Substitutions in a minibinder against an HD/PDEase domain-containing protein

The target was an HD/PDEase domain-containing protein, possibly a single domain of a larger chain. Its site was a mostly helical surface with adjoining loops, where acidic side chains lay among hydrophobic ones. The binder was a 65-residue minibinder. Every structure here was predicted, and every effect came from comparing computed interfaces, with nothing measured.

Target sequence: MNIEAIIEFVKDQLENEKTGHDFYHGQRVAHLALKMYLADHPNANKSNRISAIIQAGGYLHDTIDEKVCPDPEKVLAKIKDLLAEVGFEELEIEDIIFTITHMSFSKNIEHHYQLPMSGQYVQDADRIESLGAMGIARAFTYGGKHGNLIYDPAIKPAELVSHEQYRQHEETTINHFYEKLFKLENLMNTAGGKKEAHERTEYMREFVAKFMAEWDV

Starting binder sequence: GDEEFKAYVSKLLDEIGITFSPEERAAFFEKMADFGPAYRAKQAFAQGEADPEKLKDFLRRLAKM

In silico complex, binder last:
């Protein structure tokens, strides 16, 4: 499989992206998803077809994200043609497309989409990008860009039950940990995802605990 | 469980005229498990909502790979 052709396509599509959905995020998602898959499947290797499907999903997933892409249907058509040229079979392309169009957290608030095994690793890896030290950095960068307060004890964490409610609610950055980030480890599909998410979540709990101790001084 | 679903799939393979040696069948089931339609079909089967014609169409496509 010529994964390099996919990488070049993604670099072109995300060239000017600055919201944390850049090429390097997609690369980390692809690499982590593959690492977790190989750890869970000791007889698998980087050259098998599932490894290629996982990498393609990881690299491609943000090219059609609503925050990045004004015309996702046009980009999806280009992705299908690219995947066929690279040598993916029709059923493999269908799984990649289903994964990248159904994996986002906002789409899964009200309805849980059952992804193929390959997509489960991609979804886990993408969610894990919001966790741990990288997750802390991303949360405060996002909160600062959108004018969110760091913390306000009078604003309590909310329960989010719809895509619209998730998109439009006001929050502090600390509340975001409780509203979303601490819940992500319970949404992991795979054994590798559960292990990684747990370790990163425990680090974030320690961070929040120290934050609260400093707040209450 | 998992064995009940495999028996169901084997019945559908017979109905569409696909026969395997035991070794070929094991390889086919391992390959099948990699794809989204198989995941969704297994879930539907467990819920009593199986769609045998949809699953047969998937099985035909997978056998050509």
């Amino acid at each position: 499989m010529n994964i390099e052709a996919i990488i070049e396509f993604v670099k072109d599509q995300l060239e000017n992206e600055k919201t944390g959905h850049d090429f390097y995020h997609g690369q980390r998602v692809a690499h982590l998803a593959l690492k977790m898959y190989l750890a869970d499947h000791p007889n698998a290797n980087k050259s098998n077809r599932i490894s290629a499907i996982i990498q393609a999903g990881g690299y491609l997933h943000d090219t059609i994200d609503e925050k990045v892409c004004p015309d996702p249907e046009k980009v999806l058509a280009k992705i299908k043609d690219l995947l066929a040229e690279v040598g993916f079979e029709e059923l493999e392309i269908e799984d990649i497309i289903f994964t990248i169009t159904h994996m986002s957290f906002s789409k899964n608030i009200e309805h849980h989409y059952q992804l193929p095994m390959s997509g489960q690793y991609v979804q886990d890896a993408d969610r894990i990008e919001s966790l741990g030290a990288m997750g802390i950095a991303r949360a405060f960068t996002y909160g600062g860009k959108h004018g969110n307060l760091i913390y306000d004890p009078a604003i309590k964490p909310a329960e989010l039950v719809s895509h619209e409610q998730y998109r439009q609610h006001e929050e502090t950055t600390i509340n975001h940990f409780y509203e979303k980030l601490f819940k992500l480890e319970n949404l992991m599909n795979t054994a590798g995802g559960k292990k990684e998410a747990h370790e990163r979540t425990e680090y974030m709990r320690e961070f929040v605990a120290k934050f609260m101790a400093e707040w209450d001084v | 469980g998992d064995e009940e679903f495999k028996a169901y799939v084997s019945k559908l393979l017979d109905e569409i005229g696909i026969t395997f040696s035991p070794e070929e069948r094991a390889a086919f089931f391992e390959k099948m498990a990699d794809f989204g339609p198989a995941y969704r079909a297994k879930q539907a089967f467990a819920q009593g909502e199986a769609d045998p014609e949809k699953l047969k169409d998937f099985l035909r496509r997978l056998a050509k790979m």

In the starting model, the binder's loop residue F35 lay against target L91 and E92. Binder F58, R61 and L62 in helix 4 and the terminal M65 also gathered around L91, while R61 formed salt bridges with target E90 and E94. Binder D34, G36 and Y39 supplied further contacts. Each design was made from, and compared with, the best one so far, called the reference. Substitutions always refer to the binder.

The binder carrying F35W and G36P was predicted to fall far short of the reference in binding the target. Binder F35 had rested on target L91 and E92, and G36 in helix 3 had made a backbone hydrogen bond to target D95, but the variant could not be placed reliably. Tryptophan adds bulk and proline lacks a backbone amide hydrogen to donate, so either could have been responsible.

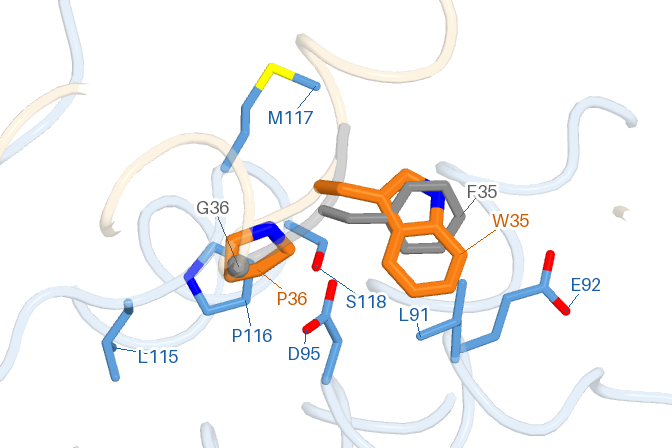
F35W and G36P are overlaid on the reference pose near target L91, E92 and D95, with old side chains gray, new ones orange and target residues blue. Throughout, dashed lines are the polar contacts of just the one model drawn; only those that persist from model to model count as bonds in the text.

The F35Y and R40Y variant was a much weaker predicted binder than the reference. Binder R40 in helix 3 had only grazed target F98 and Q114, and no dependable arrangement emerged for the new complex. A hydroxyl at binder position 35 may be costly to bury beside target L91, although losing a positive charge near an acidic site could also have mattered.

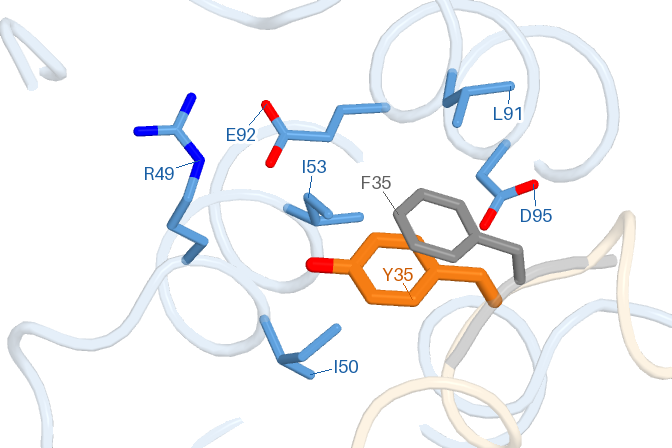
F35Y is shown with target I50, I53, L91, E92 and D95.

The complex with the F35Y and R61N variant was modelled as far less tight than the reference. Its geometry was uncertain. Besides the change to the ring, asparagine is neutral and probably too short to replace binder R61, which had paired with target E90 and E94 while lying against L91.

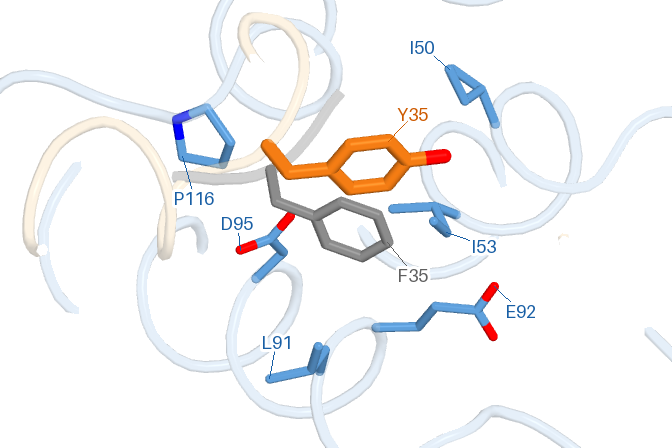
F35Y appears among target L91, E92, D95 and P116.

The binder was changed by D34L and L62Y, and a large predicted impairment followed. Binder D34 in helix 2 had touched target I50 and M117, and binder L62 had touched target L91. The variant found no convincing position. Tyrosine may have crowded the group around L91, but its effect was not separated from that of D34L.

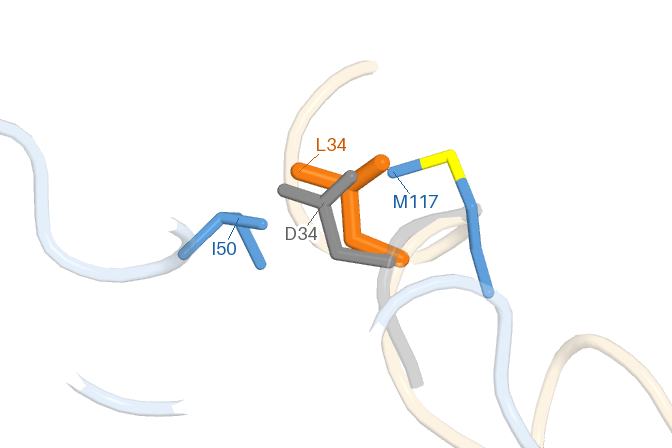
D34L is shown beside target I50 and M117.

With F35Y and L62V, the binder was a far weaker computed hit than the reference. Both original side chains had met target L91, and the new contacts could not be assigned. Making one more polar and the other shorter plausibly spoiled the fit around that leucine.

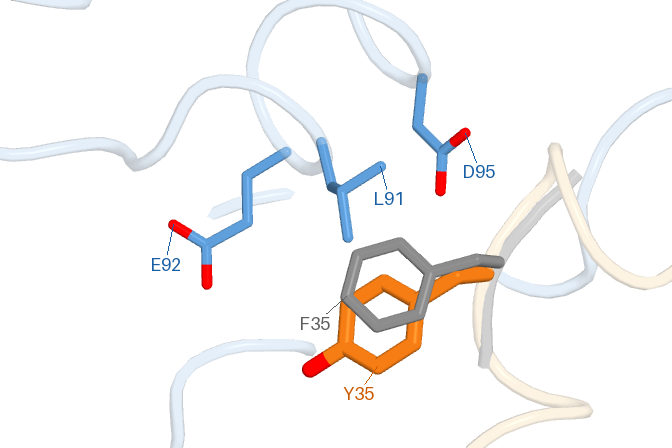
F35Y is drawn with target L91, E92 and D95.

The design carrying D34F roughly matched the reference in predicted binding. Phenylalanine lay against target I50 and M117, as aspartate had, and binder R40 gained contact with target F98. A hydrophobic ring might seem better suited to those neighbours, but it brought no clear benefit and was not kept.

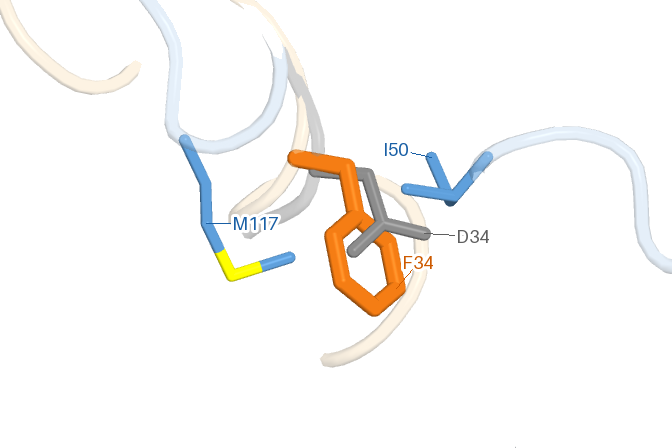
D34F appears next to target I50 and M117.

The R40D variant was predicted to be a much weaker binder than the reference. Binder R40 had merely brushed target F98 and Q114, yet the variant had no trustworthy placement. Such light contacts do not explain the loss. One possibility is that the acidic site repelled the newly negative side chain.

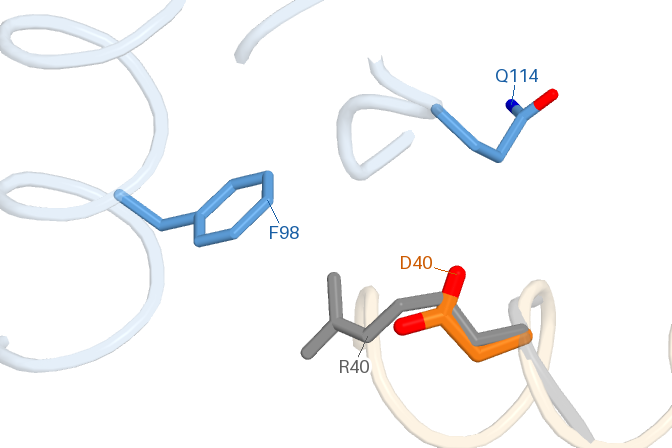
R40D is overlaid on the reference pose near target F98 and Q114.

The F35W variant was expected to hold the target far less tightly than the reference did. Binder F35 had fitted against target L91 and E92, whereas tryptophan left the complex poorly defined. This substitution stood alone, so aromatic character was evidently not enough, and the larger ring may have lacked room.

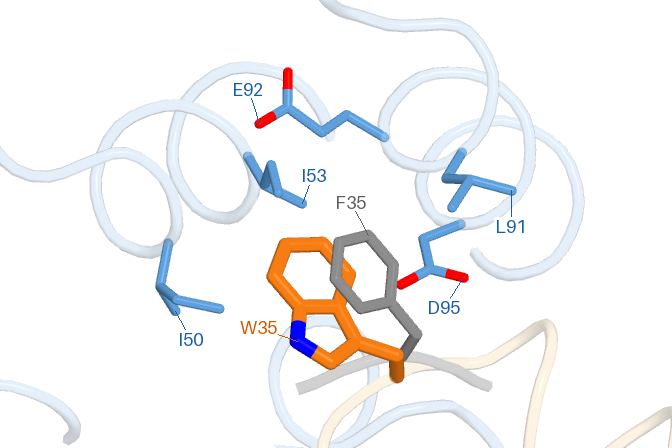
F35W is shown with target I50, I53, L91, E92 and D95.

The substitution D34Q had essentially no net effect on predicted binding. Glutamine kept the contact with target I50 but lost that with M117, while binder R40 again settled against target F98. Position 34 thus seemed to tolerate acidic, aromatic and neutral polar side chains alike. The starting design remained the reference.

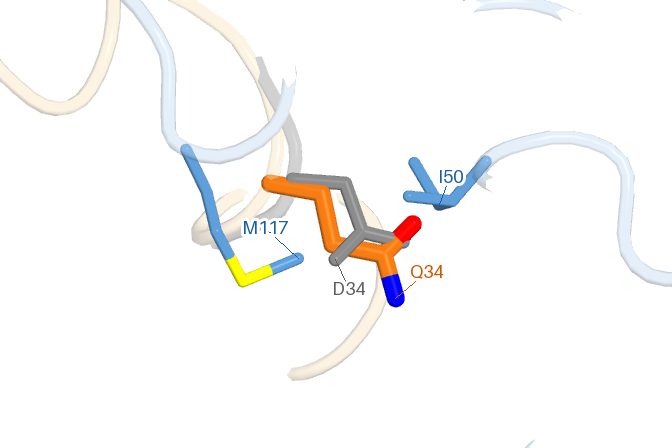
D34Q is drawn beside target I50 and M117.

The binder with D34W and F35R was a much weaker predicted hit than the reference. The old contacts, from position 34 to target I50 and M117 and from position 35 to target L91 and E92, gave way to an unresolved interface. Given the earlier tolerance at 34, a charge beside L91 was the likelier cause, though tryptophan's bulk could have contributed.

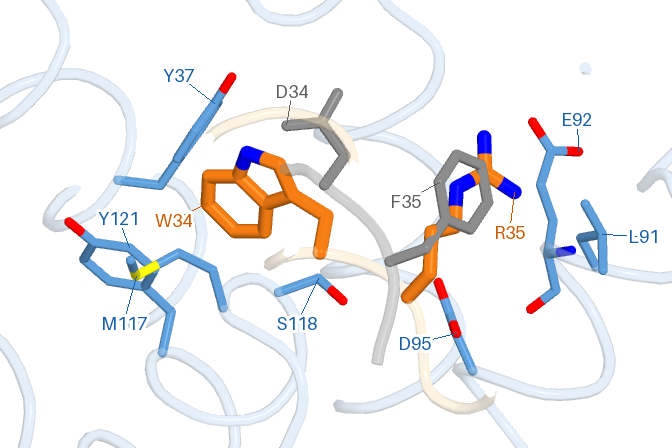
D34W and F35R appear with target L91, E92, D95 and M117.

Carrying P37H, the binder outperformed the reference in predicted binding. Binder P37 in helix 3 had scarcely reached target D95, whereas histidine formed a hydrogen bond with target E94. Proline has no donor to offer a carboxylate, so the new bond was a plausible source of the gain. This design became the reference, and P37H was carried forward.

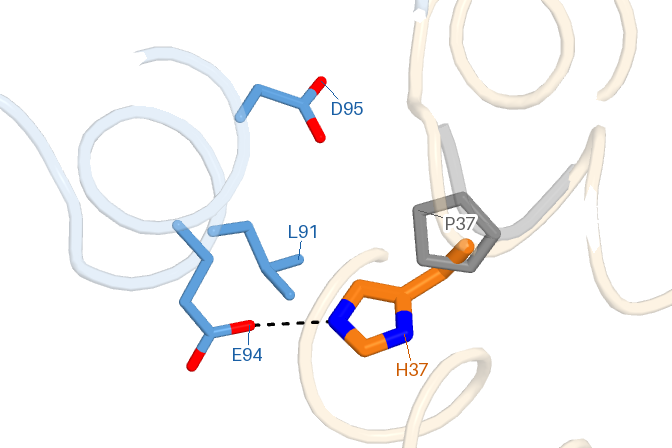
P37H is shown near target L91, E94 and D95.

The F35I and Y39I variant was computed to be a far weaker binder than the new reference. Binder Y39 in helix 3 had lain across target Q114, P116 and M117, and binder F35 against target L91 and E92. Neither isoleucine could be located reliably on the target. A branched side chain may substitute poorly for the flat ring at 35, but the two effects were not separable.

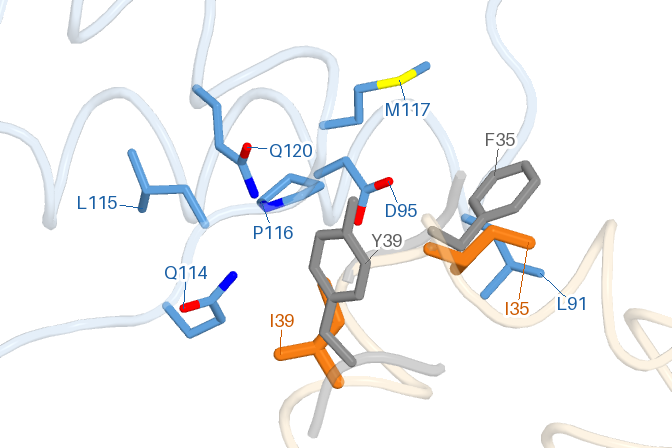
F35I and Y39I are drawn with target L91, Q114, P116 and M117.

The complex with the Y39A and A50P variant was predicted to be much tighter than the reference. Binder A39 retained contact with target Q114 and gave up P116 and M117, while binder R40 now lay against Q114 and hydrogen-bonded to its backbone. Binder position 50, in a loop, had no persistent target contact before or after. Removing the tyrosine ring may have let R40 approach, and proline may have stiffened the loop, but neither was tested alone. Both joined P37H in the reference.

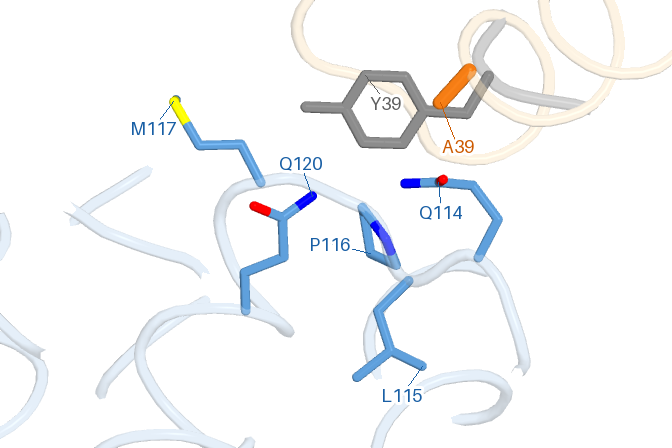
Y39A appears beside target Q114, P116 and M117.

The binder was altered by L62I, and predicted binding was impaired relative to the reference. Leucine had sat against target L91, which isoleucine hardly reached. The two are equal in size and both hydrophobic, suggesting that the position of the branch mattered.

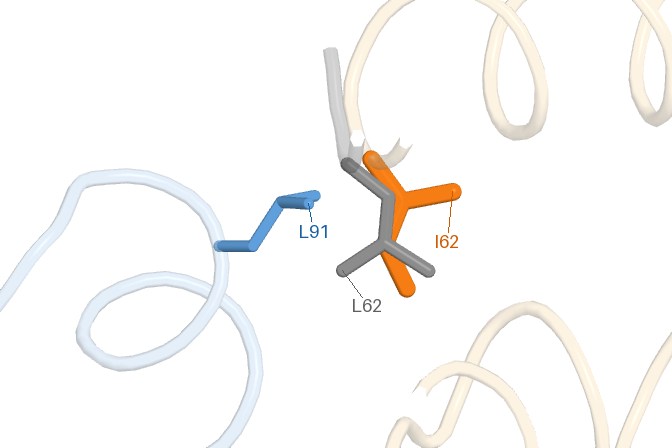
L62I is shown with target L91.

With Q43D and M65R, the binder was a weaker modelled hit than the reference. Binder position 43 in helix 3 only skimmed target Q114 in either form. Binder R65 kept methionine's contact with target E89 and added salt bridges to E89 and E92, but it lost L91 and came near the positive target R49. Those costs, or the added negative charge at binder position 43, may have outweighed the new pairings.

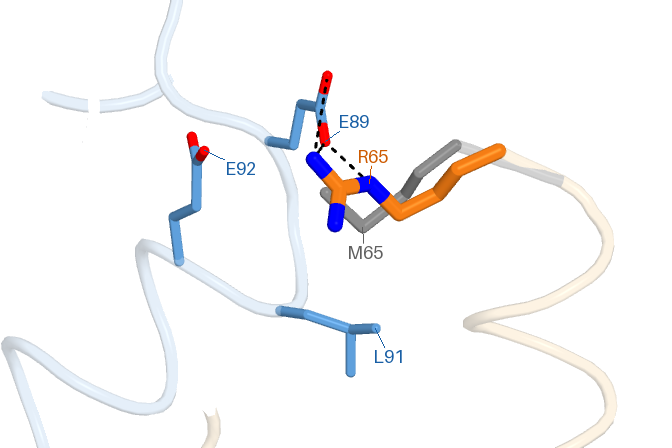
M65R is drawn with target E89, L91 and E92.

The design carrying R61V greatly underperformed the reference in predicted binding. Binder R61 had joined salt bridges to target E90 and E94 with packing against L91, and with valine no reliable binding mode remained. Here position 61 was changed alone, supporting the inference that it needed arginine's reach, its charge or both.

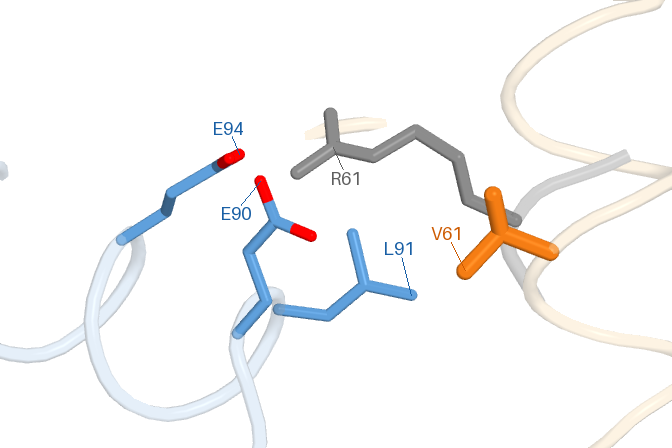
R61V appears with target E90, L91 and E94.

The F35L and A39S variant was a far weaker predicted binder than the reference. Binder L35 still met target L91 but no longer E92, and S39 lacked alanine's steady contact with target Q114. Binder R40, though unchanged, lost its packing against target F98 and Q114 and its hydrogen bond to the Q114 backbone. Two modest substitutions thus appeared to disturb a neighbour too, with the share of each unknown.

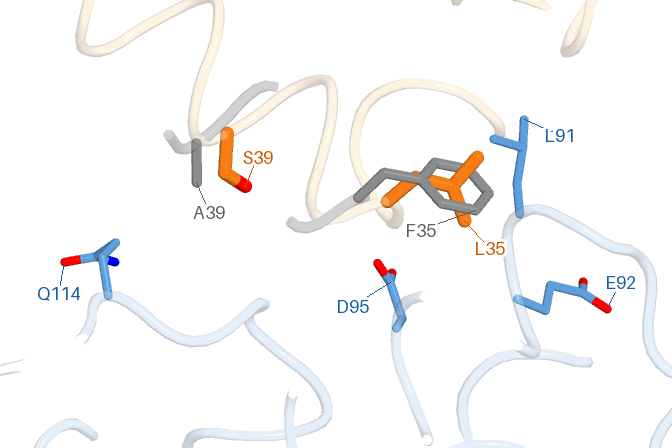
F35L and A39S are shown with target L91, E92, D95 and Q114.

The best design overall carried P37H, Y39A and A50P, and was predicted to bind far better than the starting binder, with a confidently modelled interface.

Final binder sequence: GDEEFKAYVSKLLDEIGITFSPEERAAFFEKMADFGHAARAKQAFAQGEPDPEKLKDFLRRLAKM

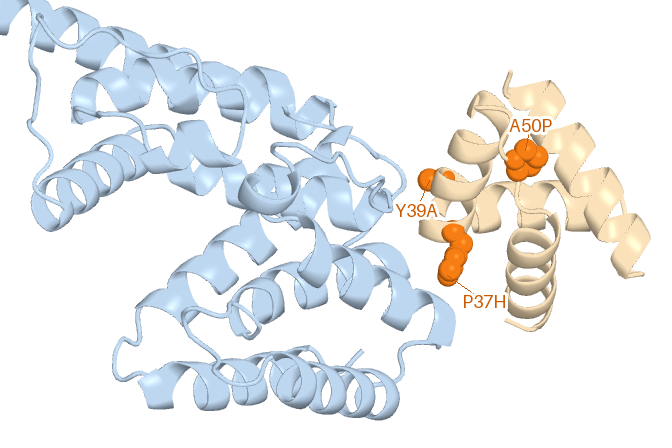
The whole final complex is shown with the target pale blue, the binder pale orange and the side chains changed by P37H, Y39A and A50P as orange spheres.

For this target, the predictions favored a close hydrophobic fit around its L91, supplied by binder F35, F58, L62 and M65, although F58 was never varied. Shape appeared to count, since every design that replaced F35 fared much worse and even isoleucine fell short at 62. The target's nearby acids were best met by a long, positive arginine at binder position 61 for E90 and E94, a hydrogen-bonding histidine at 37 for E94, and the glycine backbone at 36 for D95.

Toward target F98 and Q114, the predictions favored arginine at binder position 40, with a small alanine at 39 and a loop proline at 50 adopted as a pair. Binder position 34 offered latitude but no gain. They argued against a larger ring at 35, an acid at 40 and a short neutral side chain at 61, and, less certainly, against trading contact with target L91 for extra salt bridges.